# Designing a minibinder against a stress-response A/B barrel protein

The target was a stress-response A/B barrel domain-containing protein from Actinomycetes.

Target sequence: MIHHLLFFWFRKDASQADVEEVLAGMRSFATIPAVKSLSISENRDFPETSAPFTHAAVLTFDDVVGRNTYLADDLHQAVRRKAMSVLGELRTISVDTGRAAESVARDESRAPDGFSS

Starting binder: HDEEDEEEEEEFREAMKEIIRDLIEMIENMRQLAREYLDEDDAEKMIKKLDQLDKILREMLKNPDLQTREVFVEAVMNVMQLEYIIDQKR

This is the structural model for those sequences.
């Protein structure tokens, strides 16, 4: 099973309508057959003044093929294009529970084809 | 049926614990970077936060009740928050 974690925040100049559009789009990823589960949460309990990451999402897939199918899905691609204009940062971490020896928390926190390369 | 769920949950816990150990190592590096790149007041505040996260991460390794996806995601996010803040000052 693949646990795909996303951490992000919205640019300060992003409109509330654009923010809501992107979040609704991300919630619609649950309709993609390869997506076994989806959750999106807002983290508002930061004790410090400049904590930038405000949101986390977790998607699960049966395997790498499922995750790659999701990444290539037209719905995902459309939402990703909109997100590129309104997110300040997006970091991703994939955890493969069938391959527990492969931790990627330190070096793989980049969006696939995301805002930062 | 229940055995399959327990095996899957155990595999998740083992994968999570490996990442938690990596995060603890990251926190030690982050203390050094905070001392090097932040001014004295900001470094002191940052080190207190890093010490709090270190405690939480070490407790997660010891306590199976804390070895859940929700707690894990929150811990990863908190470490990434502090890493980003320090990295902006390098």

All structures and effects on binding below are a prediction model's estimates, not measurements.

## Trial 1: Ala15→Gly

Ala15, in the binder's first helix, had no known partners, because the starting design could not be placed reliably on the target. Ala15→Gly was predicted to have essentially no effect on binding and was not kept. Glycine only grazed the target's Thr97 and Ala100, and had no side chain to offer as an anchor.

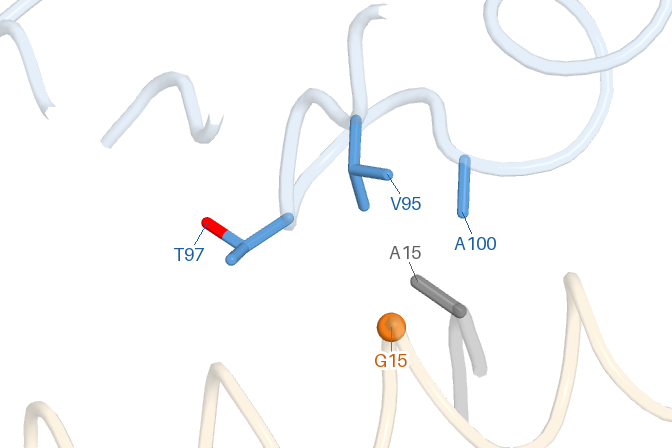
Ala15→Gly near target Val95, Thr97 and Ala100, with the old side chain gray, the new residue orange and target residues blue. Each close-up shows one of several predicted models, with close polar atoms joined by dashes; the text follows the consensus of the predictions, so the two can differ.

## Trial 2: Glu11→Phe

Binder Glu11, a turn earlier, likewise had no defined contacts. With Glu11→Phe, the binder was expected to bind about as well as before, so the starting design stayed. The ring lay against target Thr97, apparently too little to secure the helix.

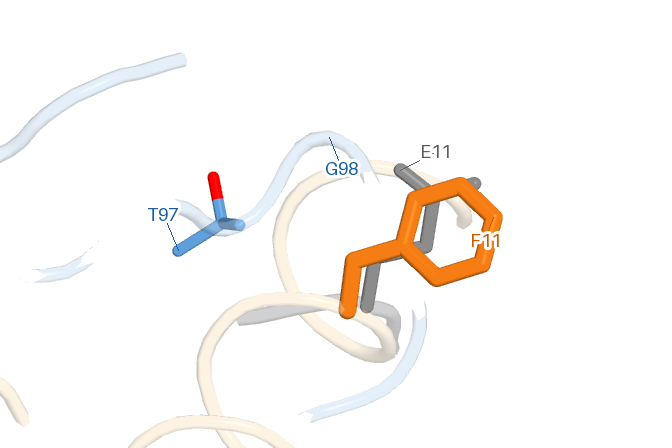
Glu11→Phe near target Thr97 and Gly98.

## Trial 3: Glu14→Leu + Val73→Leu

These binder positions, in helices 1 and 3, also lacked known partners. The pair was worth a look, because it improved predicted binding, and it became the best design so far. Leu73 rested on Phe7 and Ala56 of the target's strands, while Leu14 brushed Thr97. Covering nonpolar sheet surface probably helped, although neither substitution was tested alone.

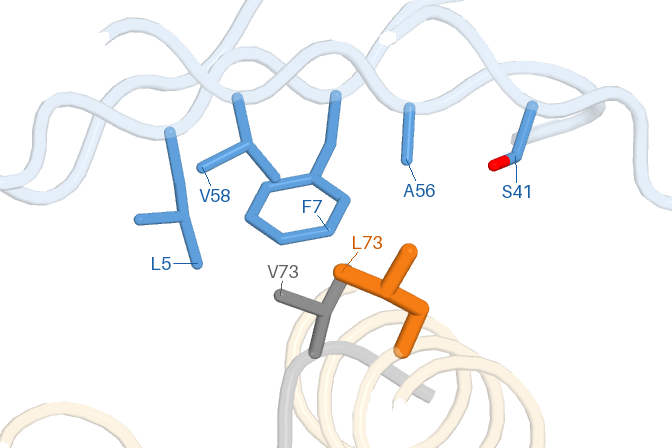
Val73→Leu near target Leu5, Phe7, Ala56 and Val58.

## Trial 4: Glu18→Asp + Glu74→Leu

Binder Glu18 lay against target Val95 and Thr97, and binder Glu74 against target Phe46. Together, the substitutions greatly weakened predicted binding and were discarded. The binder no longer had a reliable placement. Aspartate is shorter and less favorable in helices, and leucine removed a polar group beside a target loop; either could have been responsible.

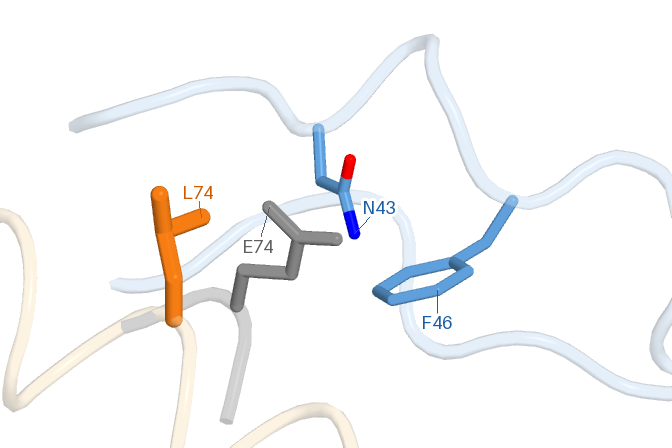
Glu74→Leu near target Asn43 and Phe46.

## Trial 5: Met77→Phe

Met77, in binder helix 3, touched target Phe7, Asn43, Phe46 and Phe53. The Met77→Phe binder was predicted to bind more strongly than the best design so far and replaced it. The binder shifted, and the ring left Phe46 but reached Thr54, His55 and Ala56. A broad, rigid side chain probably filled this aromatic-rich site better, even though binder Met80 lost touch with target Phe7.

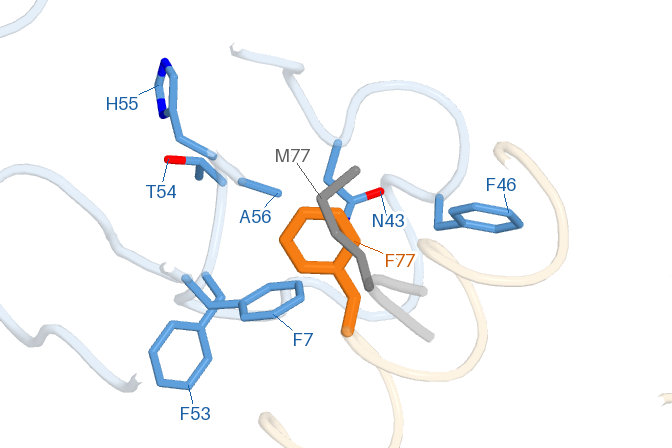
Met77→Phe among target Phe7, Asn43, Phe46, Phe53 and Ala56.

## Trial 6: Glu74→Gln

Binder Glu74 still leaned on target Phe46. Glu74→Gln merited attention because it strengthened modelled binding, and it was kept. Glutamine hydrogen-bonded to target Asn43, and binder Met80 regained Phe7. The amide likely suited this loop by staying polar while removing a negative charge near target Asp45.

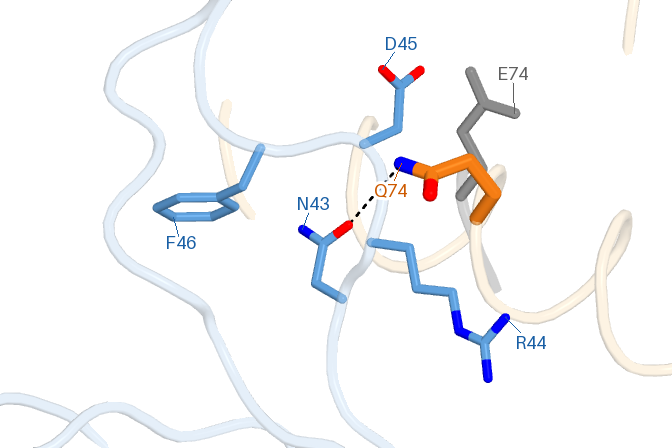
Glu74→Gln beside target Asn43, Asp45 and Phe46.

## Trial 7: Met80→Phe

Met80, in binder helix 3, sat against target Phe7, Phe53, Arg91 and Ile93. Met80→Phe improved predicted binding and was carried forward. The ring kept the same partners, while binder Gln81 gained contact with target Pro52, and binder Glu83 with target Arg91. The benefit presumably came from a snugger fit in the same space.

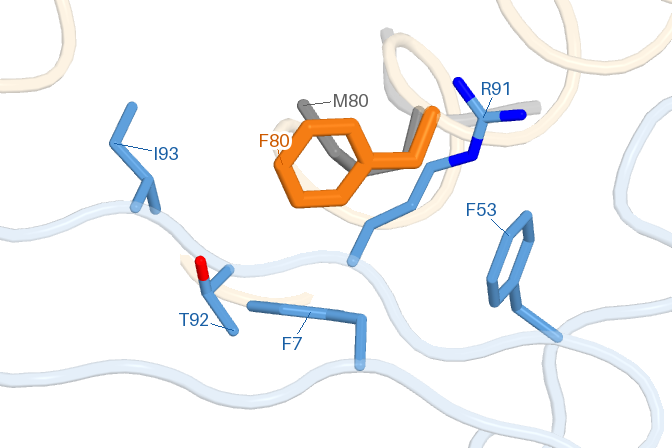
Met80→Phe among target Phe7, Phe53, Arg91 and Ile93.

## Trial 8: Ala15→His

Binder Ala15 now rested on target His3. With Ala15→His, the binder was expected to bind far more weakly than the best design so far, and the substitution was dropped. No dependable binding arrangement remained. Histidine was probably too bulky where helix 1 approached the sheet, which fits the earlier indifference to glycine, though that came from a design with no settled placement.

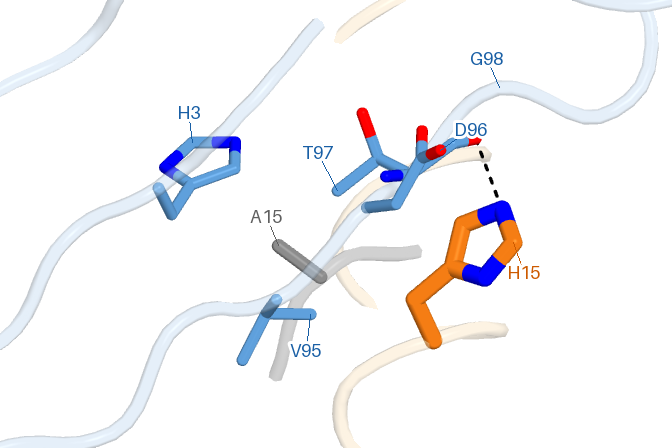
Ala15→His near target His3, Val95 and Thr97.

## Trial 9: Gln81→Ile

Gln81, in binder helix 3, hydrogen-bonded to the backbone of target Ser50 and lay along Ser50, Ala51 and Pro52. Gln81→Ile was instructive because it sharply impaired predicted binding, and it was rejected. Isoleucine touched only target Thr49, and distant contacts with target Arg99 disappeared. A branched hydrocarbon side chain cannot hydrogen-bond to loop backbone, which likely explains the loss.

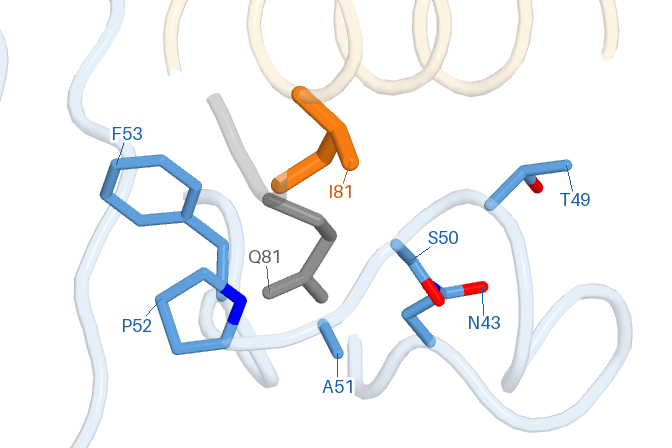
Gln81→Ile beside the target loop from Thr49 to Phe53.

## Trial 10: Asp22→Gln + Asn78→Lys

Asp22, in binder helix 1, just reached target Ile93, while Asn78 in helix 3 had no lasting partner. The pair strengthened predicted binding and became the best design so far. Gln22 settled on Ile93 and hydrogen-bonded to the backbone of target Ser94, whereas Lys78 only skimmed Thr49. Binder Leu23 and Met26 also gained target Ile93 and Arg106, respectively. Glutamine's longer reach is a plausible cause, but was not isolated.

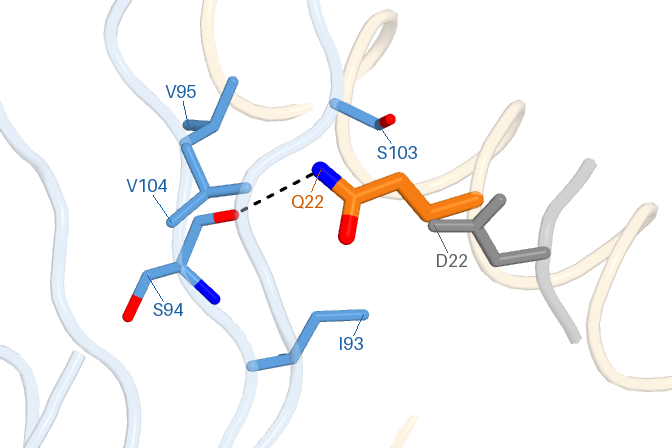
Asp22→Gln near target Ile93, Ser94 and Val95.

## Trial 11: Val76→Ala

Val76, in binder helix 3, rested on target Phe7. The Val76→Ala binder was predicted to bind more weakly than the best design so far and was set aside. Alanine still touched Phe7, but binder Gln22 lost its backbone hydrogen bond and Leu23 left target Ile93. Valine's extra bulk may have helped seat both helices.

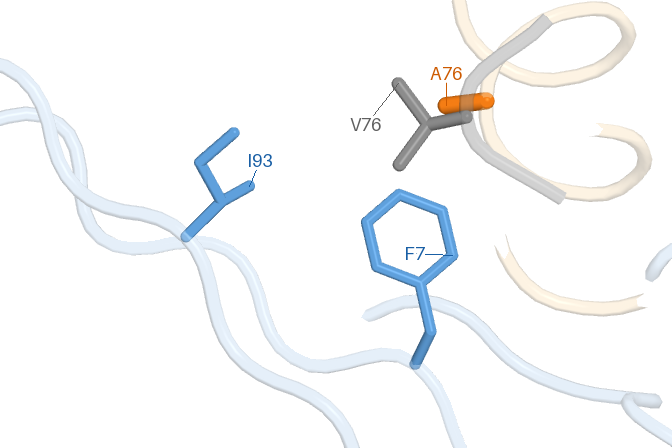
Val76→Ala near target Phe7 and Ile93.

## Trial 12: Lys62→Asn + Gln81→Ser

Lys62, in binder helix 2, made no lasting target contact. Binder Gln81 now hydrogen-bonded to the backbone of target Glu48 and Ala51 and touched Thr49 and Ser50. This pair was worth noting because it hardly moved predicted binding; it was not adopted. Asn62 remained uninvolved, while Ser81 retained the Ser50 contact and the Ala51 hydrogen bond, apparently enough to hold the loop.

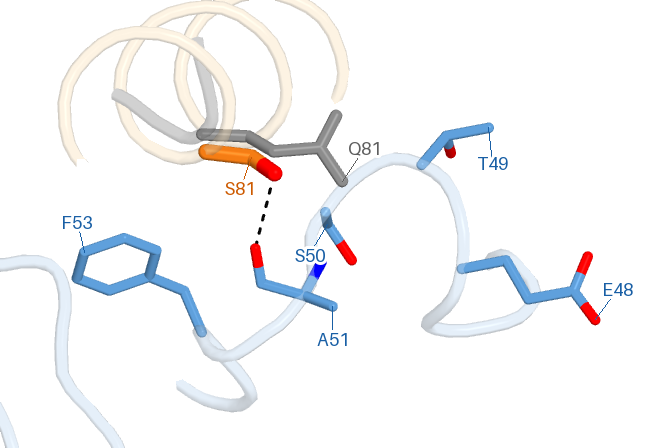
Gln81→Ser near target Glu48, Ser50 and Ala51.

## Trial 13: Glu11→Asp + Gln81→Asn

Binder Glu11 touched target Met1 and hydrogen-bonded to His3 and Thr97, while Gln81 held the Glu48–Ala51 loop. The substitutions had little net effect on predicted binding and were not kept. The binder shifted, with Asp11 preserving both hydrogen bonds and Asn81 bonding to target Phe53's backbone. New contacts from binder Glu8 may have offset losses at binder Gln22, Leu23 and Met26.

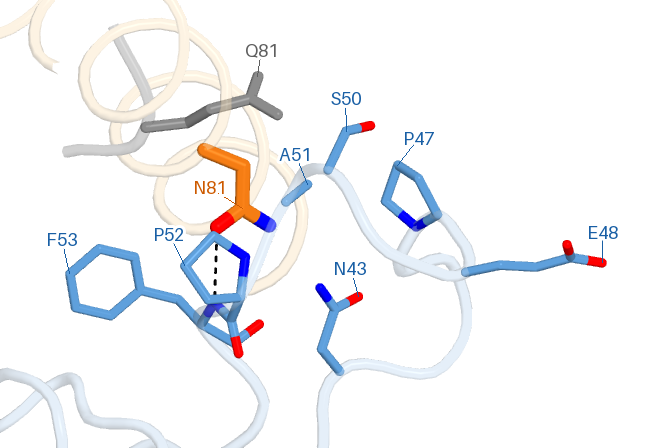
Gln81→Asn near target Ser50, Ala51 and Phe53.

## Trial 14: Gln81→Ser

Here the binder's loop-binding Gln81 was changed alone. The Gln81→Ser binder was expected to bind about as strongly as the best design so far, which stayed in place. Serine again touched target Ser50 and hydrogen-bonded to Ala51's backbone. Set beside asparagine and isoleucine, this suggested that hydrogen bonding mattered more than length.

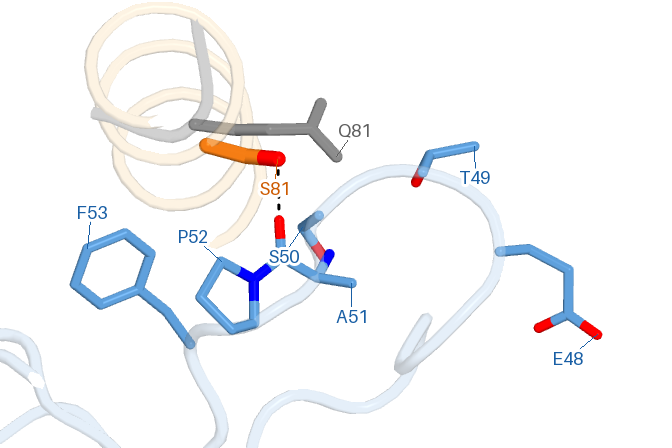
Gln81→Ser alone, near target Glu48, Ser50 and Ala51.

## Trial 15: Tyr84→Arg

Tyr84, in binder helix 3, covered target Pro52, Phe53, Glu89 and Arg91. Tyr84→Arg deserved a look because it impaired modelled binding, and it was discarded. Arginine formed a salt bridge with Glu89 but left Arg91, and binder Glu83 lost its salt bridge to target Arg106. An exposed charge pair probably could not replace a flat ring's packing.

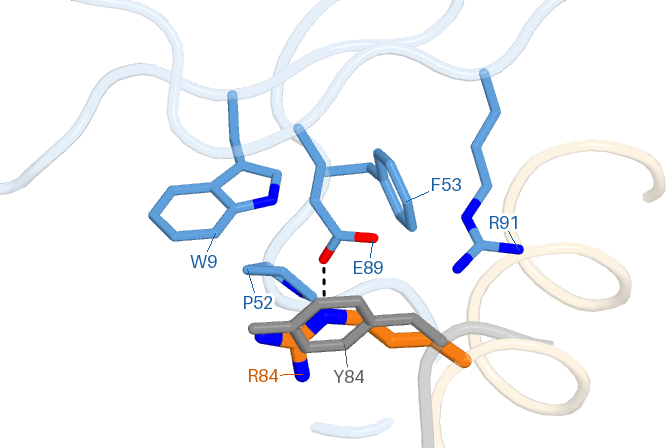
Tyr84→Arg near target Pro52, Phe53, Glu89 and Arg91.

## Trial 16: Glu18→Leu + Asp87→Arg

Binder Glu18 touched target Val95, and Asp87 in helix 3 formed a salt bridge with target Arg91. The pair left predicted binding about the same and was not retained. Leu18 spread across target Val95, Thr97 and Ala100, while Arg87 paired with Glu89 but sat near the like-charged Arg91. Gains and losses may have cancelled.

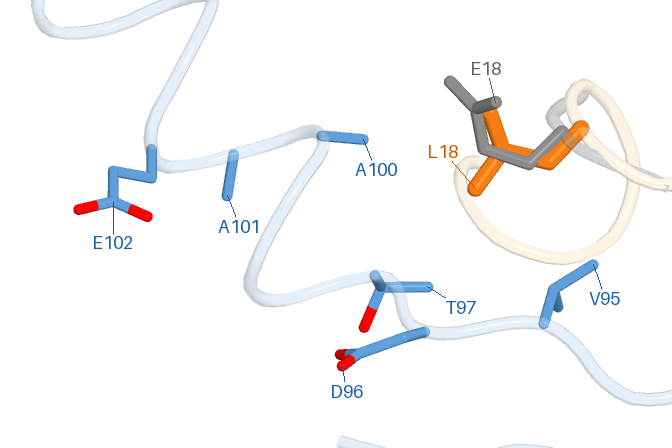
Glu18→Leu near target Val95, Thr97 and Ala100.

## Trial 17: Phe72→Tyr

Phe72, in binder helix 3, lay on target Leu5. With Phe72→Tyr, the binder was predicted to bind about as well as the best design so far, which remained unchanged. Tyrosine kept the Leu5 contact, and its hydroxyl apparently added little.

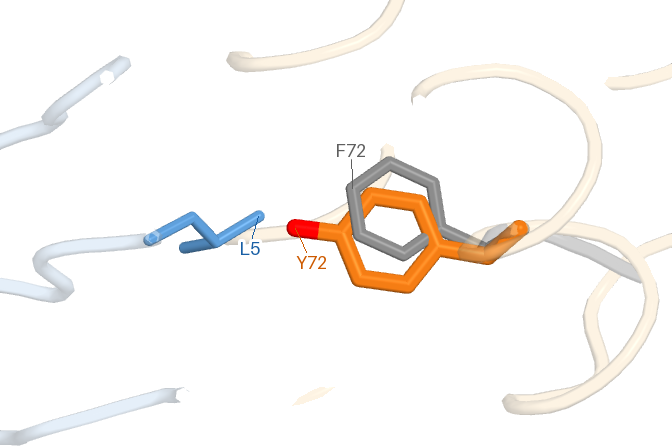
Phe72→Tyr beside target Leu5.

## What the target wants from a binder

The best design overall came from trial 10 and carried Glu14→Leu + Asp22→Gln + Val73→Leu + Glu74→Gln + Met77→Phe + Asn78→Lys + Met80→Phe. Its interface was modelled with confidence, and its predicted binding far exceeded that of the start.

Final binder: HDEEDEEEEEEFRLAMKEIIRQLIEMIENMRQLAREYLDEDDAEKMIKKLDQLDKILREMLKNPDLQTREVFLQAVFKVFQLEYIIDQKR

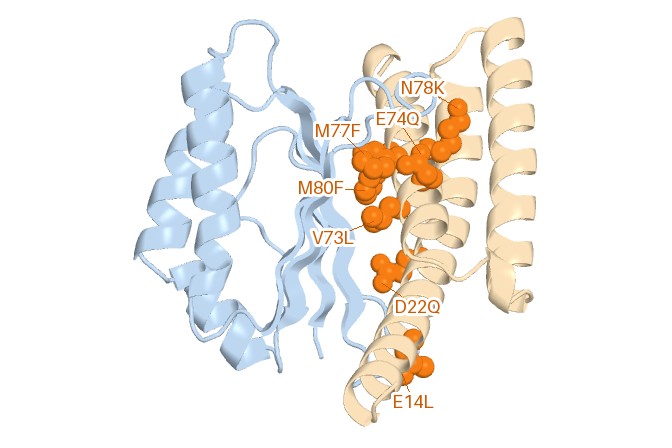
The final complex, with the target pale blue, the binder pale orange and side chains differing from the start as orange spheres.

The predictions favored a nonpolar core on binder helix 3: phenylalanines at 77 and 80 against target Phe7 and Phe53, valine over alanine at 76, and tyrosine over arginine at 84. Either phenylalanine or tyrosine served at 72. On binder helix 1, the favored design had a small residue at 15 facing target His3, with Ile19 and Leu23 against target Ile93.

Around that core, the predictions favored neutral hydrogen-bonding side chains: binder Gln74 for target Asn43, glutamine, serine or asparagine at 81 for the loop backbone, and probably Gln22 for target Ser94. Binder Glu11 hydrogen-bonded to target His3 and Thr97, while Glu83 and Asp87 paired with target Arg91, though their individual importance was not established.

The predictions argued against crowding binder position 15, shrinking 76, making 81 nonpolar, trading the ring at 84 for a positive charge, and combining Asp18 with Leu74.